An acidic, loop-rich surface poses an awkward chemical problem. A binder has to cover scattered hydrophobic side chains while finding partners for the carboxylates and backbone groups between them, which would otherwise be content in water. The site here, on a bacterial DUF2442 domain-containing protein, is such a surface, and the binder is an antibody Fv.

Target sequence: MFLHITAARYIDNYKVEVQFNNGRKGIADLAEVIKGPIFETLTDKNYFLLLKIDPDLETITWPNGIDIAPEYVYFQAFKNDPQLQDQFKTWGYVF

Starting Fv: VH: QVQLVQSGAEVKKPGASVKVSCKASGYTITGSLMHWVRQAPGQGLEWMGYIRPAYGKAKYNEKFRGKATMTSDTSASTAYMELSSLRSDDTAVYYCARSPYSHFALDYWGQGTTVTVSS VL: DIVMTQSPSTLSASVGDRVTITCKASQDVYKLLAWYQQKPGKAPKLLISDGNKLESGVPSRFSGSGSGTEFTLTISSLQPDDFATYFCQQYAFLPFTFGQGTKLEIK

In silico complex, binder last:
């Protein structure tokens, strides 16, 4: 199954409540990705909260055209789920 | 040491097309965006769009959709912009310019390519 | 499209002067604004990003301030090398847009 984000809502700081096409719902803390060079323009929380679901990409996007992989958001929402660790290794997010 | 070197000036007739190249060196182009900006004679700067070389995906200013086609060849470290159905008001200097993904300020620019469209 | 309006369009000044150029956005662009310098026949050069971040290799006499809808570029003591055209650009919302430019001339 290709993973899609079907709904997203800004919570607080860099946290987003997300719902996936597999029926799971969780809170992804995206603060770690902002430390990386790719997403620096999103560090202003007032800009970060402008996130939307792109209906064609079926993932989170921002007004400047940045988007984020649904798999990465899923990892951040469920990173401590022991049943998902093999999937996260396959995606390259953990060892 | 980042350098963007563009192809040379072009003189074209109306209805023709032109493909401008932008060769990058000193960095890996798949880690950044390549933008195209035009400047008509005596005019300001106009953002045309960017390409993400990592995915071959472009975002266009709607004004240039259908006029401009942005592509890249990552193995050649080169971005391209093709202008179709040229008209005299397409006469301008066309710049390529880089931004990192992290912010969209244009930190390195090519030297510009003059495209002149005349009958 | 977000309209970026610079003022003044032309500014005459002498070496050693303090000059200020303003850029107004038609809507909130947060801090996502850059300033460029362009000399005749040359590509623009990035001076300031994110409203106030001085780019590497740019002289410290250049500074930027503002957020939201109003931004300024200041040159604290004008040098001969600074006579050029200056552009602001917003990169908060596609399509990205430039101001019309401010030509800084020697008196």
């Amino acid at each position: 199954m290709f993973l899609h984000i079907t709904a997203a809502r800004y919570i607080d700081n860099y946290k987003v409540e997300v719902q996936f096409n597999n029926g799971r719902k969780g809170i992804a803390d995206l603060a770690e990705v902002i430390k990386g060079p790719i997403f620096e323009t999103l560090t202003d929380k007032n800009y970060f909260l402008l996130l939307k679901i792109d209906p064609d990409l079926e993932t989170i996007t921002w007004p400047n055209g940045i988007d984020i992989a649904p798999e990465y958001v899923y990892f951040q929402a469920f990173k401590n789920d022991p049943q998902l660790q093999d999937q996260f290794k396959t995606w390259g997010y953990v060892f | 040491q980042v350098q963007l070197v563009q192809s040379g000036a072009e003189v074209k007739k109306p209805g023709a097309s032109v493909k401008v190249s932008c060769k990058a060196s000193g960095y890996t182009i798949t880690g950044s965006l390549m933008h195209w900006v035009r400047q008509a004679p005596g005019q300001g700067l106009e953002w045309m769009g960017y390409i993400r070389p990592a995915y071959g995906k472009a975002k266009y200013n709607e004004k240039f959709r259908g006029k401009a086609t942005m592509t890249s060849d990552t193995s050649a470290s080169t971005a391209y912009m093709e202008l179709s159905s040229l008209r005299s008001d397409d006469t301008a200097v066309y710049y390529c310019a880089r931004s990192p993904y992290s912010h969209f300020a244009l930190d390195y620019w090519g030297q510009g390519t003059t495209v002149t469209v005349s009958s | 499209d977000i309209v970026m309006t610079q003022s003044p369009s032309t500014l005459s000044a002498s070496v050693g002067d303090r000059v200020t150029i303003t850029c107004k956005a038609s809507q909130d662009v947060y801090k996502l604004l850059a300033w460029y310098q362009q000399k005749p026949g040359k590509a623009p050069k990035l001076l300031i990003s994110d409203g106030n971040k001085l780019e590497s290799g740019v002289p410290s006499r250049f500074s930027g301030s503002g957020s939201g809808t109003e931004f300024t570029l200041t040159i604290s003591s004008l040098q001969p090398d600074d006579f050029a055209t200056y552009f602001c650009q917003q990169y908060a919302f596609l399509p990205f847009t430039f101001g019309q430019g401010t030509k800084l001339e020697i008196k």

None of these antibodies has been made or assayed; structures and binding outcomes alike are computed. Binder residues carry H: for the heavy chain or L: for the light chain, while target residues have no prefix. Numbering runs sequentially along each chain. Each design is built on, and compared with, the best one so far, called the parent sequence.

Would L:Leu94Tyr be expected to disrupt binding to the target?

Result: Yes, predicted binding is badly disrupted. In CDR-L3, L:Leu94 rests against Asn64 and makes a backbone-to-backbone hydrogen bond with Pro63. With tyrosine, the Fv cannot be placed reliably on the target, so there are no new contacts to read. The larger ring may not fit where the two backbones meet.

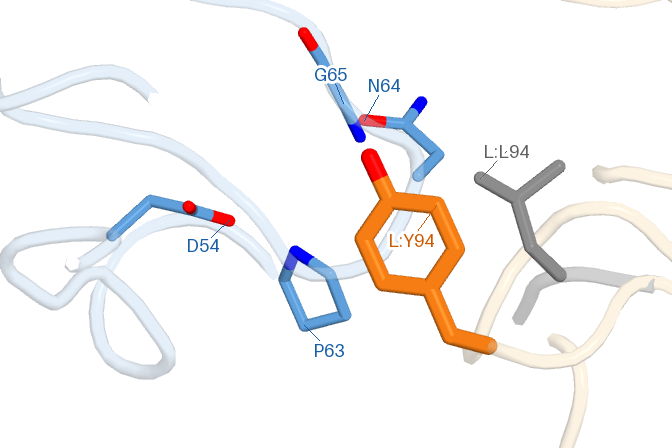
L:Leu94Tyr, with the old side chain in gray, the new one in orange, and target residues Asp54, Pro63, Asn64 and Gly65 in blue. Here and below, any dashes link polar atoms that lie close in one sampled model; only those that persist from model to model count as bonds in the text.

Does H:Ser102Gly bring about stronger predicted binding than that of the parent sequence?

Result: Yes, stronger binding is predicted. The serine in CDR-H3 contacts Pro37, Ile38, Glu40 and Thr41, whereas glycine keeps only a backbone hydrogen bond to Thr41. Elsewhere, however, H:Tyr101 gains contact with Phe39, and H:Lys59 forms a salt bridge with Asp54. Glycine's small size and flexible backbone may let its neighbors settle more favorably. The change is carried forward.

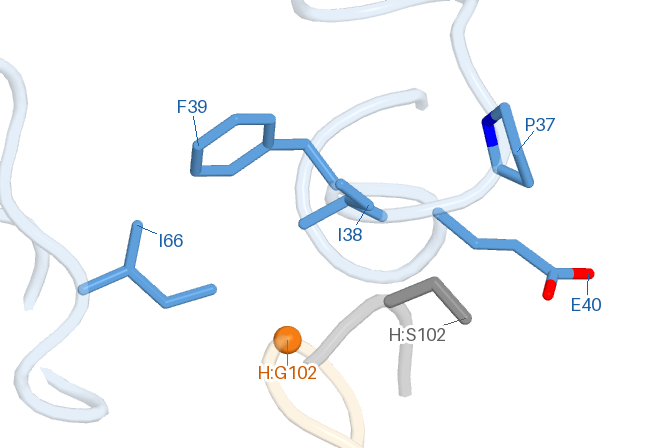
H:Ser102Gly beside target residues Pro37, Ile38, Phe39 and Glu40.

Assume H:Tyr50Leu + L:Leu94Val is introduced. Is binding predicted to drop?

Result: Yes, it is predicted to drop. H:Tyr50 in CDR-H2 only grazes Asn64 and Gly65, and leucine makes no lasting contact. L:Val94 preserves the interactions with Pro63 and Asn64. These small differences do little to explain the loss, and neither change can be blamed alone.

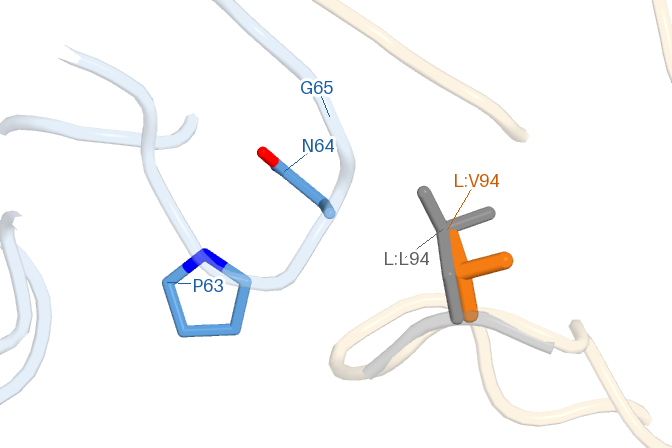
L:Leu94Val beside target residues Pro63, Asn64 and Gly65.

True or false: H:Lys59Gln + H:Gly102Val + H:Phe104Leu would cost the binder some of its predicted binding.

Result: True, a large loss is predicted. Neutral glutamine gives up the salt bridge to Asp54. H:Val102 leans on Ile38 and Phe39 but lacks glycine's hydrogen bond to Thr41, while H:Leu104 meets Asn64 and Ile66 as phenylalanine does. The two missing polar links are plausible causes, though this design cannot separate them.

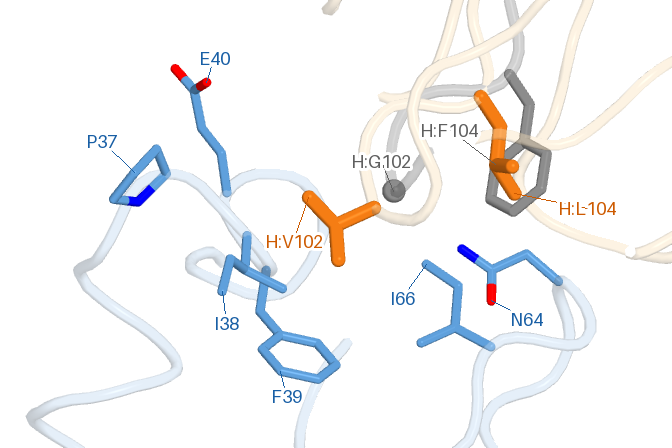
H:Gly102Val + H:Phe104Leu among target residues Ile38, Phe39, Asn64 and Ile66.

Does H:Gly102Val + L:Leu94Ala improve modelled binding, or is it a liability?

Result: It's a serious liability in the prediction. The parent residues hold Thr41, Pro63 and Asn64, but the variant has no dependable bound structure. Valine may restrict CDR-H3 at the same time as alanine removes cover from Asn64.

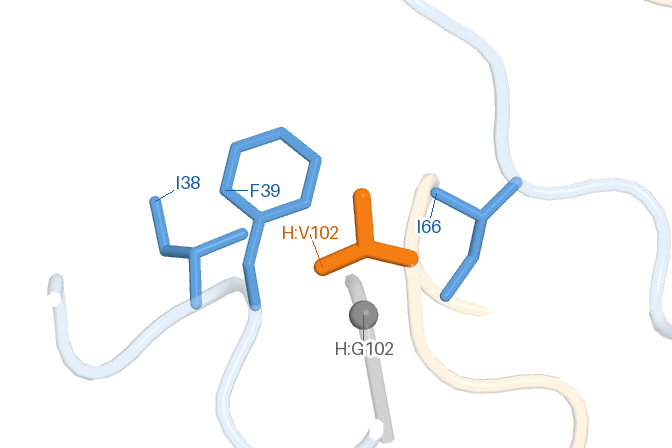
H:Gly102Val near target residues Ile38, Phe39 and Ile66.

Would L:Ala92Arg disrupt the predicted binding?

Result: Yes, computed binding falls sharply. L:Ala92 in CDR-L3 uses its backbone to hydrogen-bond with Tyr47 and Asn64. With arginine, no convincing complex emerges. A positive charge might seem to suit an acidic target, but a backbone lying this close probably leaves little room for a long side chain.

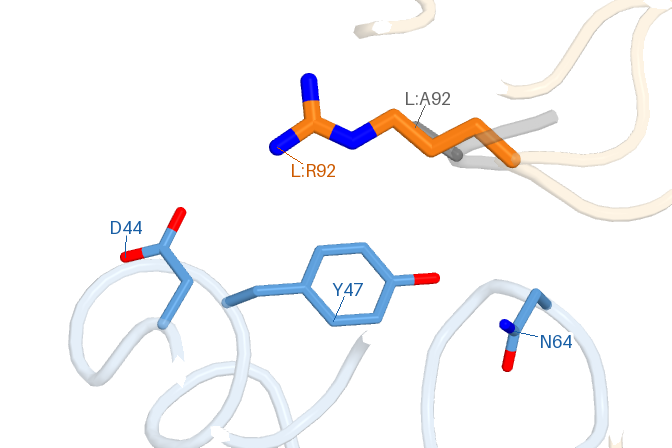
L:Ala92Arg with target residues Asp44, Tyr47 and Asn64.

Is H:Lys57Ile + H:Phe104Leu predicted to bind more strongly than the parent sequence?

Result: Yes, modelled binding strengthens. In CDR-H2, H:Lys57 hardly reaches the target's Leu57, whereas isoleucine settles against it, pairing two hydrophobic side chains. H:Leu104 keeps the contacts with Asn64 and Ile66, and H:Tyr101 now reaches Ile66 too, perhaps because leucine leaves more room. The credit cannot be divided, and both changes enter the parent sequence.

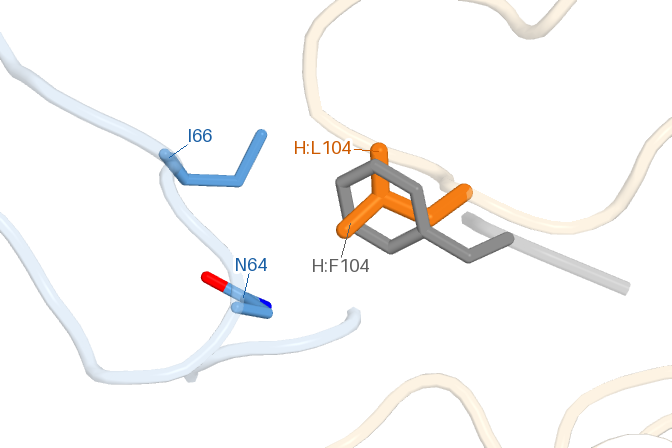
H:Phe104Leu next to target residues Asn64 and Ile66.

Suppose H:Arg52Val + H:His103Asn + H:Leu104Phe is introduced. Is binding predicted to fall?

Result: Yes, it is predicted to fall. Valine cannot replace the salt bridge from H:Arg52 in CDR-H2 to Asp67. H:His103 hydrogen-bonds to Glu40, while asparagine merely brushes Glu40 and Thr41. H:Phe104 still meets Asn64 and Ile66, but H:Tyr101 trades Ile66 and Asp67 for Ile38, and H:Lys59 loses Asp54. A new hydrogen bond from H:Tyr50 to the Asn64 backbone appears too little to compensate.

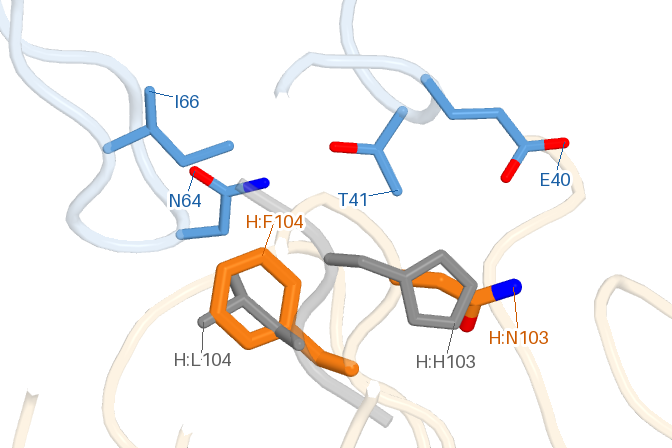
H:His103Asn + H:Leu104Phe with target residues Glu40, Thr41, Asn64 and Ile66.

True or false: H:Gly102Ser would give up some predicted binding.

Result: True, modelled binding is weaker. Serine retains a backbone hydrogen bond with Thr41 and adds contact with Ile38. However, H:Tyr101 loses Phe39 and its hydrogen bond to Asp67, and H:Leu104 loses Ile66. As in the earlier comparison, a side chain here seems to make its own contacts at its neighbors' expense.

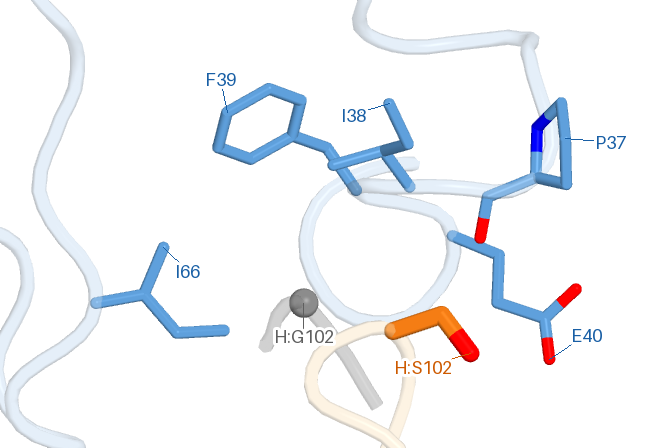
H:Gly102Ser near target residues Ile38, Phe39, Glu40 and Ile66.

Does H:Ile29Phe + L:Tyr30Phe + L:Leu32Met improve predicted binding, or is it a liability?

Result: It improves predicted binding. In CDR-L1, L:Tyr30 lies against Asn46, Tyr47 and Leu50; phenylalanine keeps the first two and exchanges Leu50 for Asp44. L:Met32 touches Thr41 and Tyr47 just as leucine does, and position H:29 in CDR-H1 has no consistent target contact with either residue. Dropping the hydroxyl and adding a flexible methionine may refine the fit around Tyr47, but the contacts do not settle the cause. All three changes are carried forward.

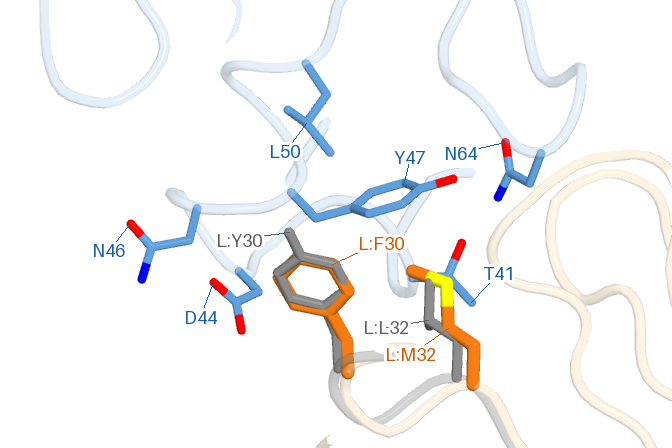
L:Tyr30Phe + L:Leu32Met with target residues Thr41, Asp44, Asn46, Tyr47 and Leu50.

On this updated parent sequence, would H:Arg52Val + H:His103Asn + H:Leu104Phe be expected to disrupt binding?

Result: Yes, and the predicted loss is now large. H:Val52 finds Ile38 but forfeits the Asp67 salt bridge. H:Asn103 loses histidine's contact with Glu40 and its hydrogen bond to the Pro37 backbone, while H:Phe104 adds Thr41. H:Lys59 switches from Asp54 to Asp67 and Gly65, and H:Tyr50 bonds to the Asn64 backbone, but H:Ile57 and H:Tyr101 let go of Leu57 and Phe39, respectively. The rearranged contacts seem a poor substitute for the originals.

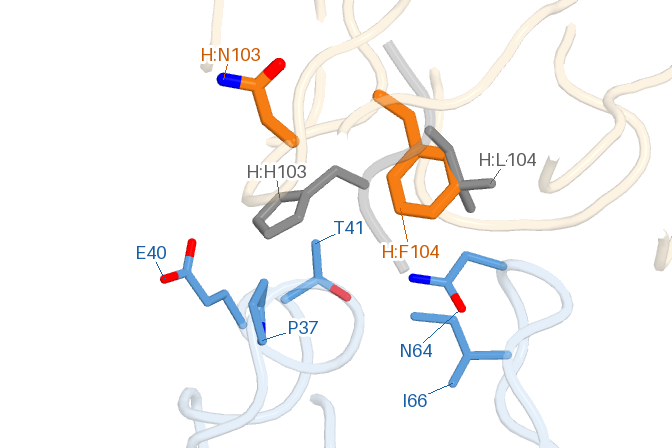
H:His103Asn + H:Leu104Phe among target residues Pro37, Glu40, Thr41, Asn64 and Ile66.

Does H:Leu104Val + L:Phe93Val yield stronger computed binding than the parent sequence?

Result: No, computed binding weakens. H:Val104 scarcely reaches Asn64 and Ile66, both of which leucine covers. In CDR-L3, L:Phe93 spans Leu50 and Pro63, whereas valine only skims Pro63. Both replacements remain hydrophobic, so the likely problem is their shorter reach.

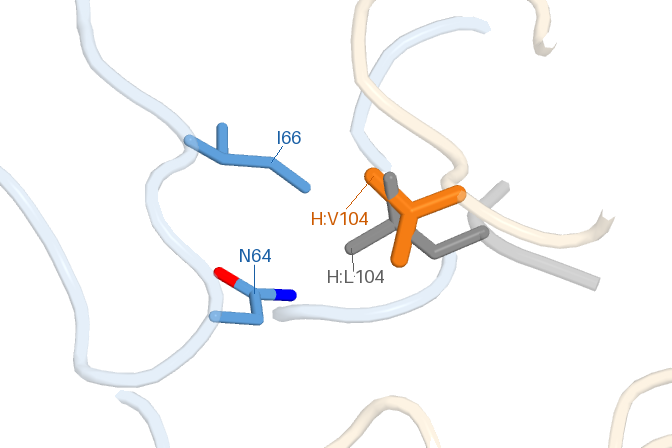
H:Leu104Val beside target residues Asn64 and Ile66.

Assume the design carries H:Tyr55Asn + L:Phe30Leu + L:Leu94Tyr. Is binding predicted to drop?

Result: Yes, it is predicted to drop steeply. In the parent sequence, H:Tyr55 of CDR-H2 lightly touches Asp67, L:Phe30 covers Asp44, Asn46 and Tyr47, and L:Leu94 holds Pro63 and Asn64. The variant's placement is too uncertain to interpret. L:Leu94Tyr is the natural suspect, given its effect alone, though the other changes may contribute.

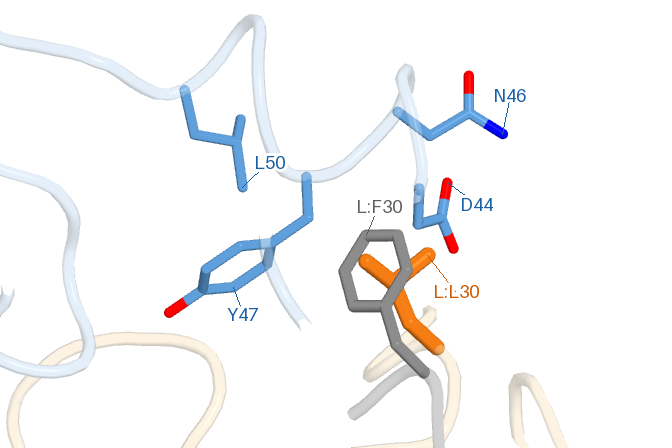
L:Phe30Leu with target residues Asp44, Asn46, Tyr47 and Leu50.

True or false: H:Tyr101Trp would cost the Fv some modelled binding.

Result: False; predicted binding stays about level. Tyrosine rests on Phe39 and Ile66 and hydrogen-bonds to the Asp67 backbone. Tryptophan instead lies across Ile38, Ile66 and Asp67, and H:Ile57 loses contact with Leu57. The broader ring may offset those lost interactions. With no clear gain, the parent sequence keeps tyrosine.

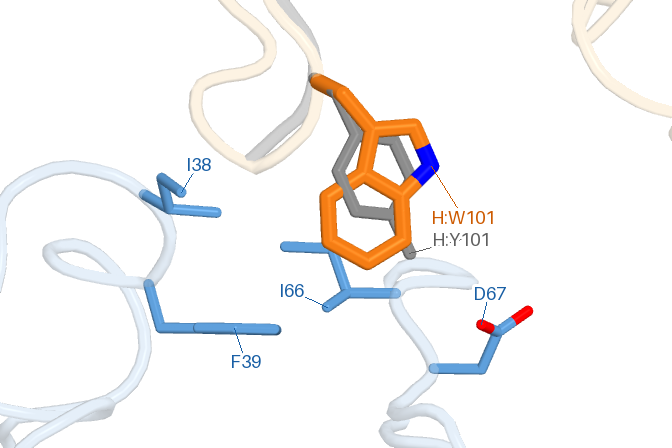
H:Tyr101Trp near target residues Ile38, Phe39, Ile66 and Asp67.

Is H:His103Val + L:Phe93Val predicted to help binding, or to be a liability?

Result: It's a predicted liability. Valine at H:103 has no polar side chain to bond with the Pro37 backbone, and it leaves Glu40 for a faint contact with Ile38. L:Val93 keeps Pro63 but misses Leu50, and L:Phe30 loses Asp44. Both designs containing L:Val93 thus give up its position's contact with Leu50, although neither isolates the effect.

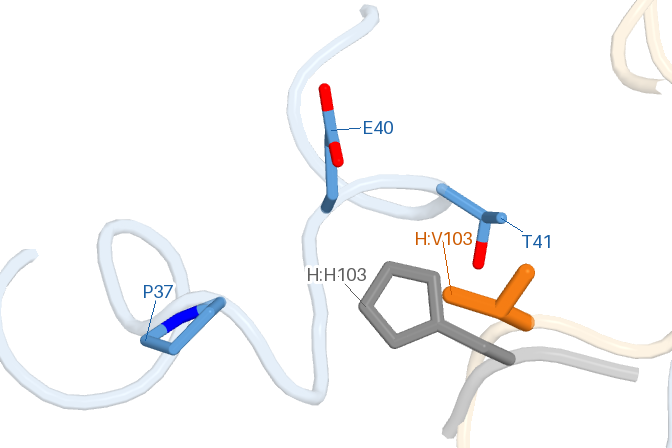
H:His103Val beside target residues Pro37, Glu40 and Thr41.

Would H:Ile57Ser + H:Tyr101Phe + L:Phe93Tyr disrupt modelled binding?

Result: Yes, binding is predicted to suffer. Small, polar serine abandons the target's Leu57. H:Phe101, lacking a hydroxyl, loses the Asp67 hydrogen bond and shifts from Phe39 and Ile66 to Ile38. L:Tyr93 still spans Leu50 and Pro63, which suggests that the cost lies mainly in the heavy chain.

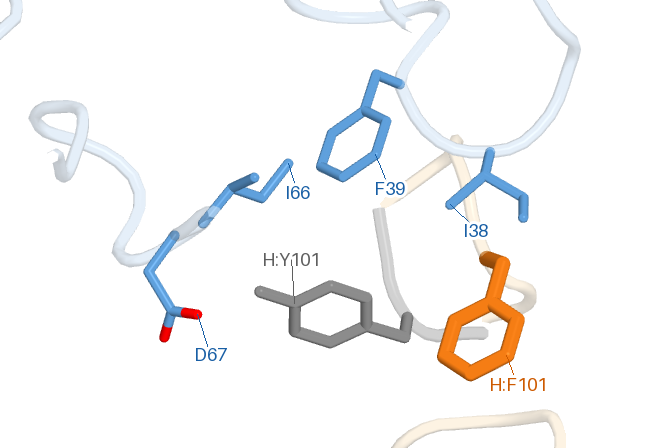
H:Tyr101Phe with target residues Ile38, Phe39, Ile66 and Asp67.

Does H:Arg52Asn + H:Tyr101Ile + L:Ala92Asn bring about stronger predicted binding than the parent sequence offers?

Result: No, predicted binding is far weaker, and no trustworthy bound arrangement is found. The changes remove the charge that pairs with Asp67 and the ring that covers Phe39 and Ile66, and they enlarge the residue next to Tyr47 and Asn64. Any of these could contribute.

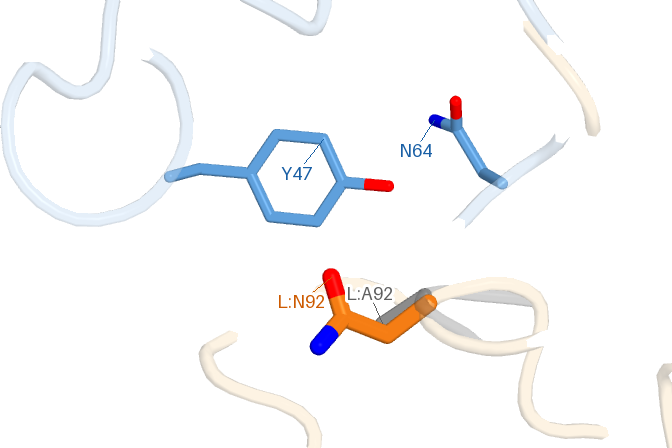
L:Ala92Asn next to target residues Tyr47 and Asn64.

The best design overall is the starting Fv with H:Ile29Phe + H:Lys57Ile + H:Ser102Gly + H:Phe104Leu + L:Tyr30Phe + L:Leu32Met. It is predicted to bind far better than the start, and its interface is modelled with confidence.

Final Fv: VH: QVQLVQSGAEVKKPGASVKVSCKASGYTFTGSLMHWVRQAPGQGLEWMGYIRPAYGIAKYNEKFRGKATMTSDTSASTAYMELSSLRSDDTAVYYCARSPYGHLALDYWGQGTTVTVSS VL: DIVMTQSPSTLSASVGDRVTITCKASQDVFKMLAWYQQKPGKAPKLLISDGNKLESGVPSRFSGSGSGTEFTLTISSLQPDDFATYFCQQYAFLPFTFGQGTKLEIK

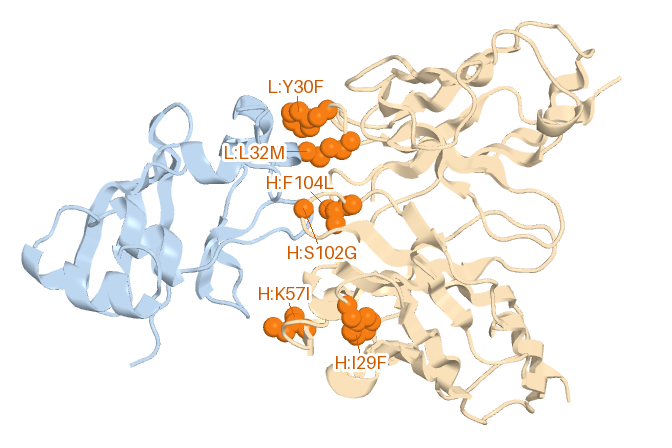
The whole final complex, with the target in pale blue, the binder in pale orange, and side chains that differ from the start as orange spheres.

So what does this target want? The predictions favor positive side chains placed opposite its carboxylates: H:Arg52 at Asp67, H:Lys59 at Asp54 and L:Lys53, which is never varied, at Glu40. In CDR-H3, they favor a large aromatic at H:101, either tyrosine or tryptophan, followed by glycine at H:102, a preference supported by single changes in both directions. H:His103 then supplies a hydrogen bond to the Pro37 backbone.

The favored hydrophobic contacts come from H:Ile57 on Leu57, H:Leu104 on Asn64 and Ile66, L:Phe30 and L:Met32 around Tyr47, and an aromatic ring at L:93 across Leu50 and Pro63. These preferences, like those for the heavy-chain charges and histidine, rest on combined changes and are less certain. CDR-L3 also grips through the backbones of a small L:Ala92 and an aliphatic L:Leu94, with L:Phe96 against Asn64.

The predictions argue against bulky replacements at L:92 and L:94, adding a side chain at H:102, removing the salt bridges, and shortening hydrophobic residues until they no longer reach the target.